# Side-chain swaps in a nanobody against UPF0382 membrane protein C1782.12c

The starting design is a 125-residue nanobody directed at the eukaryotic UPF0382 membrane protein C1782.12c. All structures and binding effects described here come from computer prediction, not from experiment.

Target: MTIWNVAALTGLLSVGLGAYGSHGLQKRVQDPHLLKSWSTACTYLMFHSLATMAVSLHPVYGKSRWTGPLLITGSCLFSGTIYGLCLLPKGHSLRRILGPLTPIGGLVMLTGWATMLV

Starting nanobody: QVQLVESGGGSVQAGGSLRLSCAASGRTDSLGYEAWFRQAPGKERENVAVIYFSDGDTYYAESVKGRFTISRDNAKNTVYLQMNSLKPEDTAVYYCAAVKDTGFFDYGRDDIDYWGQGTQVTVSS

This is the structural model for those sequences.
Amino acid sequence: MTIWNVAALTGLLSVGLGAYGSHGLQKRVQDPHLLKSWSTACTYLMFHSLATMAVSLHPVYGKSRWTGPLLITGSCLFSGTIYGLCLLPKGHSLRRILGPLTPIGGLVMLTGWATMLV
Amino acid sequence: QVQLVESGGGSVQAGGSLRLSCAASGRTDSLGYEAWFRQAPGKERENVAVIYFSDGDTYYAESVKGRFTISRDNAKNTVYLQMNSLKPEDTAVYYCAAVKDTGFFDYGRDDIDYWGQGTQVTVSS
């Protein structure tokens, strides 16, 4: 898959998971903080989908082996772990892994943006 | 390092109003958000309202939306829960809760750093 197609997939997932957050998730998750976190995850995933598409068209950064992959992997890690934390039951052992991975995804996204400033 | 003290609980007839207060002391500058939880007899504790200190945004559980309002007085380090149009199903012990500001660590978190002791709210029909 090209980086463009990966970005399109994450954009599609962001829309689908956003619709689920508005209509289906509330039947399963009642905590307003978790519902807000889900919305934040969708927002970051969509913005980085668009950012990666823009990078793929850039004459310099579209050829970078770092910029696009960092933006997309960071946002997938950030948003994906939040989706997991919202859906997993309290006390589930995977929460101990997903919790720390969320900020790592955030740092990977930051690094991807930073590669375009040098 | 942060202590939370709830007040304002009591008994009220259905349709009535109560205002809960949560006074915070200690290193309150380290907090990212506060929330109100409640626990009815025989049920799990549930988050009913949250206020984020960064932007003042508030969010509510569907069961209380439109009836409860969470707010903050920054000068007093006190968070309030205004409960209007109370129903018998709102009867519970209400807890104030606070979470440290940890930036990216805050998203998806459901663990609480500090709890208050709780205050009883009873709504009779």

Numbering is sequential along each chain, not by an antibody scheme. The binder sits on a mostly helical surface. Its Y33 (CDR1) and Y52 (CDR2) hydrogen-bond to target H33, and its framework N47 to target D31. In CDR3, F104 and Y107 cover a nonpolar patch around target F78, while D110 forms a salt bridge with target R95.

## 1. Y59A

Binder Y59, in CDR2, lies against target K36. In simulations of the complex, the Y59A candidate is predicted to bind more favorably than the starting design and becomes the running best. The alanine touches target P32, and binder D57 gains a salt bridge with K36. Removing the ring may give these opposite charges room to pair.

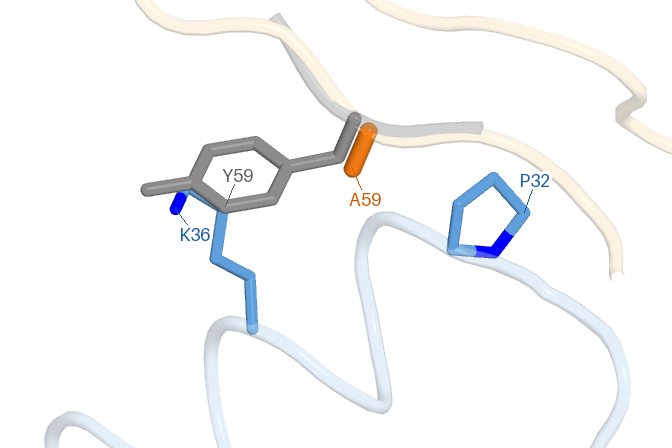
Y59A beside target P32 and K36, with the old side chain gray, the new one orange and target residues blue. These views use one predicted model apiece and draw its polar contacts as dashes; some don't hold up in repeat predictions, and the text doesn't count them.

## 2. Y33T

Binder Y33 rests on target H33 and hydrogen-bonds to it. In the model, Y33T looks like a step backward and is dropped. Threonine makes no lasting contact with the target, probably because its hydroxyl sits on too short a side chain.

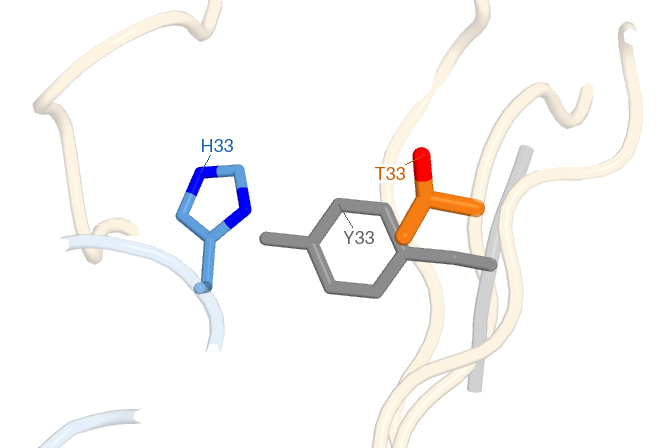
Y33T near target H33.

## 3. A59V/F105G

Binder A59 touches target P32, and F105 in CDR3 lies against target F78, P103 and G106. The candidate's predicted grip tightens greatly, and both swaps carry forward. Valine reaches target K36 as well as P32, while glycine only grazes P103. Binder D57 keeps its salt bridge but no longer packs against K36, and binder R109 loses a backbone hydrogen bond to target H33. Valine may fill its space better, or glycine may let the loop settle, but the effects cannot be separated.

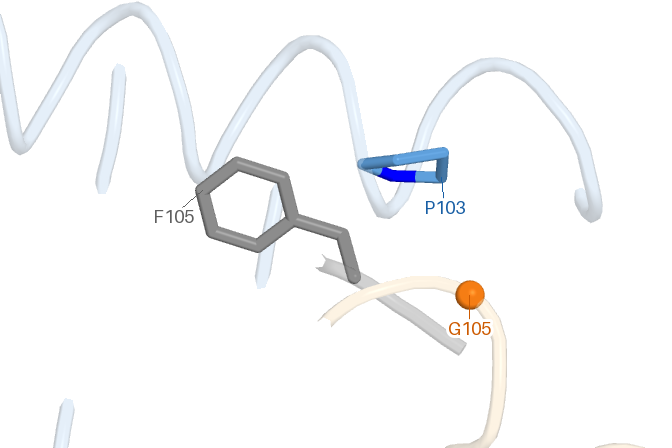
F105G near target P103, with the old binder overlaid on the new pose.

## 4. F53L/G105F/D106T

Binder F53 has no stable target contact, G105 grazes target P103, and D106 makes a backbone hydrogen bond to target H33. Swapped into the running best, F53L/G105F/D106T impairs predicted binding and is discarded. L53 stays out of contact, T106 keeps the backbone bond, and F105 meets target G99, P100 and P103. Binder R109 regains its bond to H33, but binder Y33 loses its own, which may outweigh the added contacts.

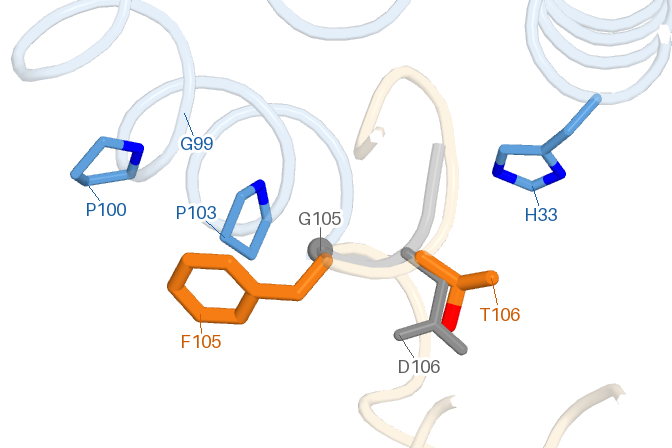
G105F and D106T with target H33, G99, P100 and P103.

## 5. Y107K

Binder Y107 lies across target S37, T40, F78 and I82. For Y107K, the modelled interface binds worse, so tyrosine stays. Lysine reaches the last three but loses S37. A flexible, charged chain probably suits this largely nonpolar patch less well than a ring does.

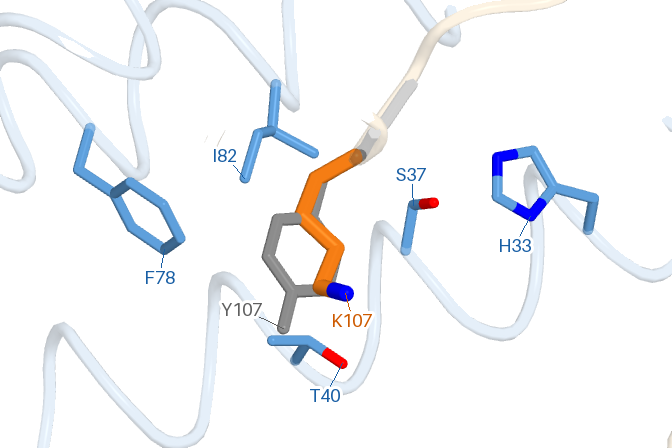
Y107K with target H33, S37, T40, F78 and I82.

## 6. V59Y/F104M/R109H

Binder V59 contacts target P32 and K36, F104 covers target F78, P103 and G106, and R109 brushes target H33 and L34. By the predictions, this candidate appears to compromise binding severely, and it is set aside. The pose shifts: Y59 moves to target Q30 and D31, M104 only skims P103, and H109 skims target L85 and G99. Binder Y33 loses H33, and binder N47 its bond to D31. Added bulk at 59 and the missing ring at 104 are both plausible causes.

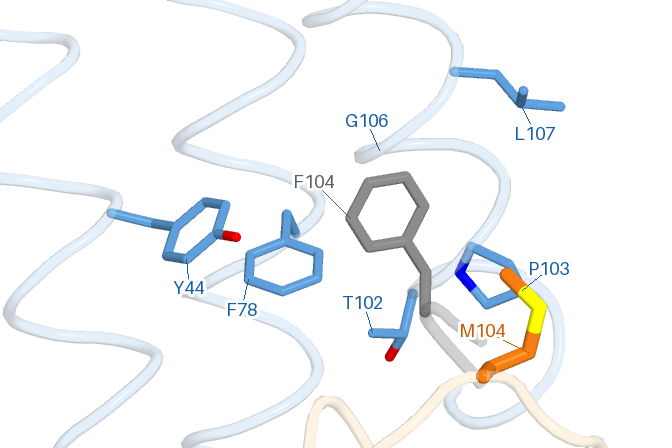
F104M with target Y44, F78, T102, P103, G106 and L107.

## 7. Y52L/F104I/G105N

Binder Y52 hydrogen-bonds to target H33 and lies against H33 and K36. Binder F104 covers the patch at target F78, and G105 grazes target P103. The candidate is predicted to bind far less favorably than the running best and is dropped. The model cannot place it reliably, so its contacts are unknown. Losing two aromatic anchors at once is a possible explanation.

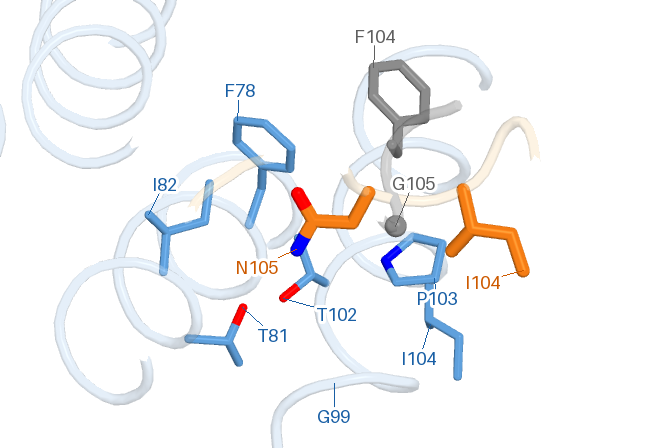
F104I and G105N overlaid on the earlier design's pose, near target F78, I82, T102 and P103.

## 8. D57G/G105N

Binder D57 pairs with target K36, while G105 has only its faint contact with target P103. D57G/G105N looks like a setback in the model and is not kept. G57 leaves the interface, and N105 just brushes target H33. The lost salt bridge is a likely cost, although neither swap is tested alone.

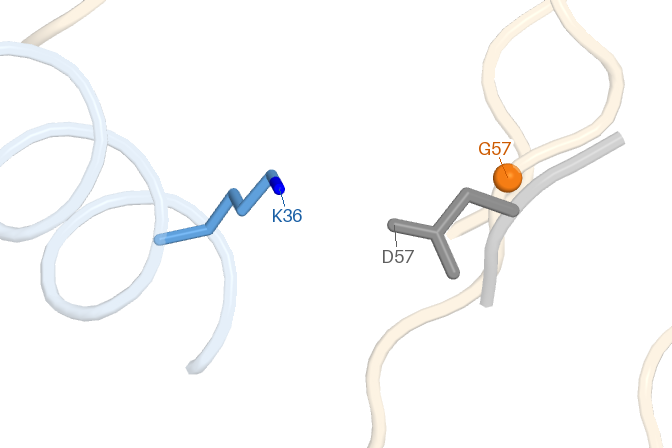
D57G near target K36.

## 9. Y52N

Binder Y52 supplies a ring against target H33 and K36, plus a hydrogen bond to H33. With Y52N, the predicted grip loosens sharply, and tyrosine stays. Asparagine holds no contact with the target. It can form hydrogen bonds but apparently lacks the reach to do so here.

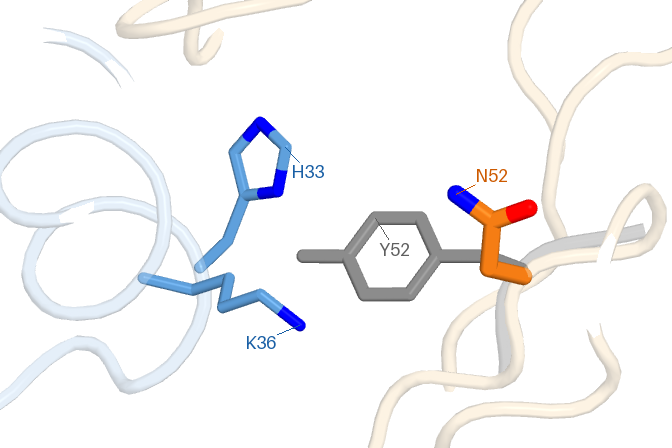
Y52N near target H33 and K36.

## 10. Y33S/V50L

Binder Y33 is bonded to target H33, and V50 in CDR2 lightly touches target P32 and H33. Introduced into the running best, the pair greatly impairs computed binding and is discarded. L50 now presses on H33, but S33 loses contact, and binder N47 stops packing against target D31. Leucine seemingly cannot make up for the missing tyrosine and may itself disturb the fit.

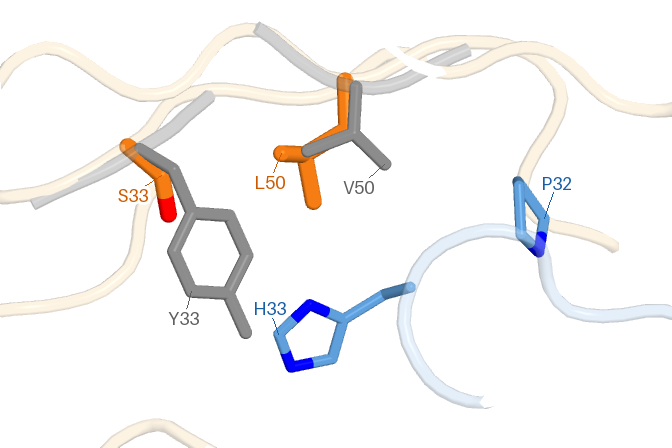
V50L and Y33S with target P32 and H33.

## 11. G105R

Binder G105 makes only marginal contact with target P103. For G105R, the modelled interface binds about as well as before, and glycine is retained. Arginine lies along target G99, P100 and P103, and binder F104 gains target Y44. This position evidently can hold a long side chain, but the extra contact brings no clear predicted benefit.

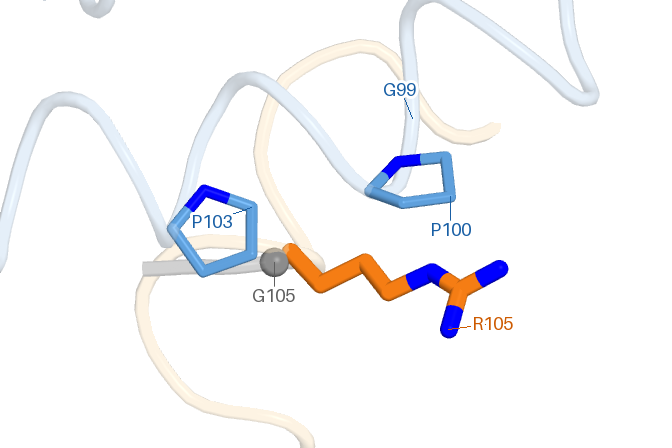
G105R with target G99, P100 and P103.

## 12. E34M/D106N/D110I

Binder E34 in CDR1 has no stable target contact, D106 bonds through its backbone to target H33, and D110 pairs with target R95. According to the predictions, this candidate appears to boost binding, and it becomes the running best. M34 stays out of contact, and N106 preserves the backbone bond. I110 trades the salt bridge for packing against target L34, K90 and R95. Isoleucine may suit the leucine and the carbon stretches of those basic side chains. However, three negative charges disappear together, so no single swap can be credited.

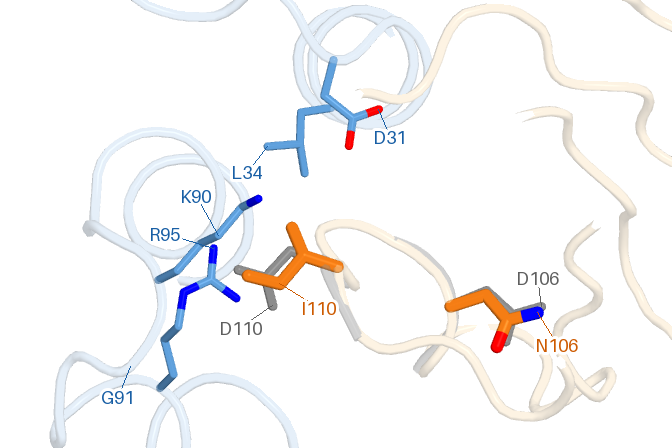
D110I and D106N with target D31, L34, K90, G91 and R95.

## 13. M34E/V59Y/G108Y

Binder M34 makes no regular target contact, V59 touches target P32 and K36, and G108 forms a backbone hydrogen bond to target S37. In simulations, the candidate is expected to bind much less favorably than the running best, and it is dropped. E34 remains out of contact, Y59 touches only K36, and Y108 meets target T40 and F78 in a shifted pose. The binder loses the D57 salt bridge, the N106 backbone bond and the contact of F104 with F78. The new rings may crowd positions that suit small residues.

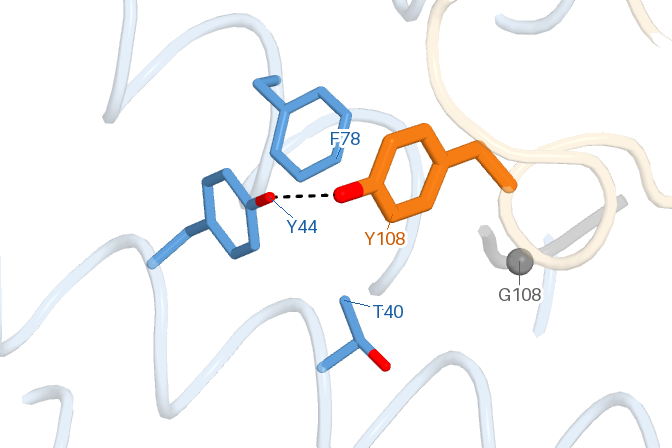
G108Y with target T40, Y44 and F78, with the old binder overlaid on the new pose.

## 14. Y33D

Binder Y33 still provides packing and a hydrogen bond at target H33. In the model, Y33D looks like a step backward and is set aside. Aspartate makes no lasting contact, and binder F104 slips from target F78 and G106 toward target L107. Like threonine and serine, aspartate seems too short to reach the histidine.

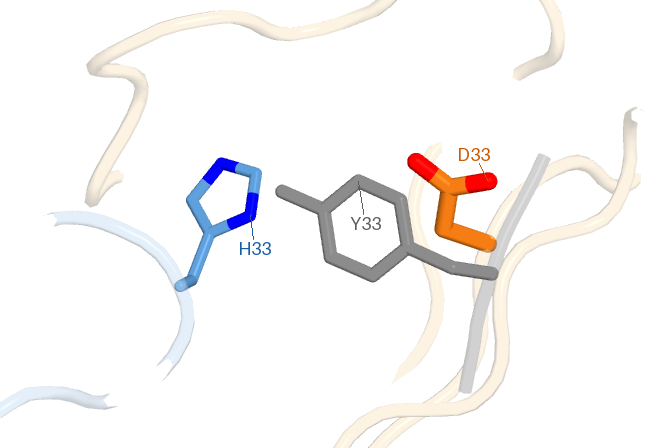
Y33D near target H33.

## 15. Y52F

Y52F removes only the hydroxyl from binder Y52, which contacts target H33 and K36. The predicted grip loosens greatly, and the swap is not kept. Phenylalanine still lies against both residues, but the hydrogen bond to H33 is gone. This suggests that the hydroxyl matters and the ring alone is insufficient.

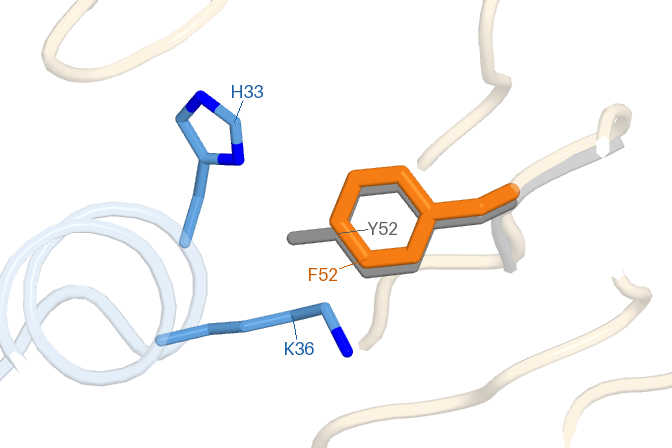
Y52F with target H33 and K36.

## 16. R109E

Binder R109 only brushes target H33 and L34. Placed in the running best, R109E impairs predicted binding, so arginine stays. E109 gains a backbone hydrogen bond to H33, but binder Y33 loses its bond there, and binder F104 loses target F78 while gaining target L107. The charge reversal may unsettle neighboring anchors.

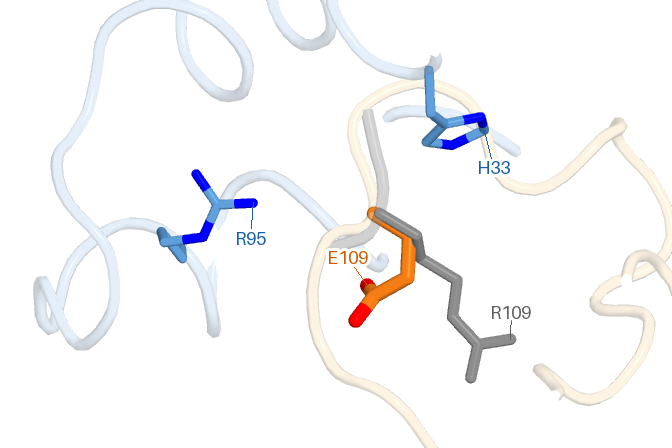
R109E with target H33 and R95.

## 17. Y52V

Binder Y52 spans target H33 and K36, hydrogen-bonding to the histidine. For Y52V, the computed interface binds far worse, and the swap is discarded. Valine holds no contact with the target. As with the other replacements here, the likely problem is the lack of a hydroxyl held out on a long, rigid ring.

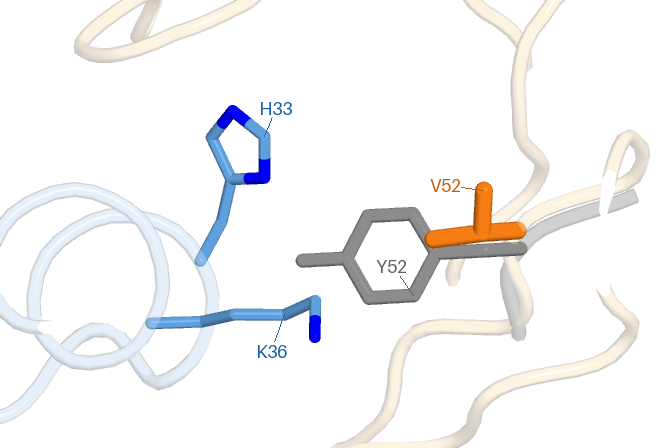
Y52V near target H33 and K36.

## What the target wants from a binder

The overall best is candidate 12, which differs from the start by E34M/Y59V/F105G/D106N/D110I. It is predicted to bind far better than the starting design, with a confidently modelled interface.

Final nanobody: QVQLVESGGGSVQAGGSLRLSCAASGRTDSLGYMAWFRQAPGKERENVAVIYFSDGDTVYAESVKGRFTISRDNAKNTVYLQMNSLKPEDTAVYYCAAVKDTGFGNYGRIDIDYWGQGTQVTVSS

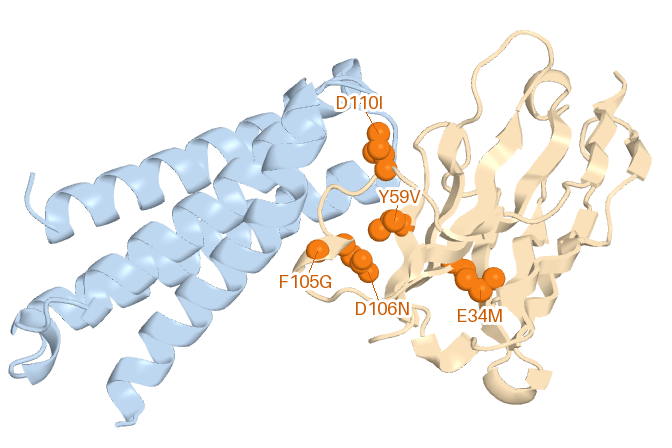
The whole final complex, with the target pale blue, the binder pale orange and side chains that differ from the start as orange spheres.

The predictions favor tyrosines at binder positions 33 and 52, both packed against and hydrogen-bonded to target H33. Beside them, they favor a compact nonpolar residue at binder 59 and an aspartate at binder 57 paired with target K36. Binder N47, never swapped, holds target D31.

In CDR3, the favored arrangement puts aromatic rings at binder 104 and 107 over the patch around target F78, although 104 changes only alongside other swaps. Binder 106 and 108 supply backbone hydrogen bonds to target H33 and S37. Glycine suffices at binder 105, and isoleucine at binder 110 fits against target L34, K90 and R95 without a salt bridge.

The predictions disfavor shortening binder Y33 or Y52, removing the Y52 hydroxyl, and placing lysine at binder 107 or glutamate at binder 109. Tyrosine at binder 59 also looks unfavorable, as it does, less certainly, at 108. Added contacts generally do not make up for disturbing the tyrosines at target H33.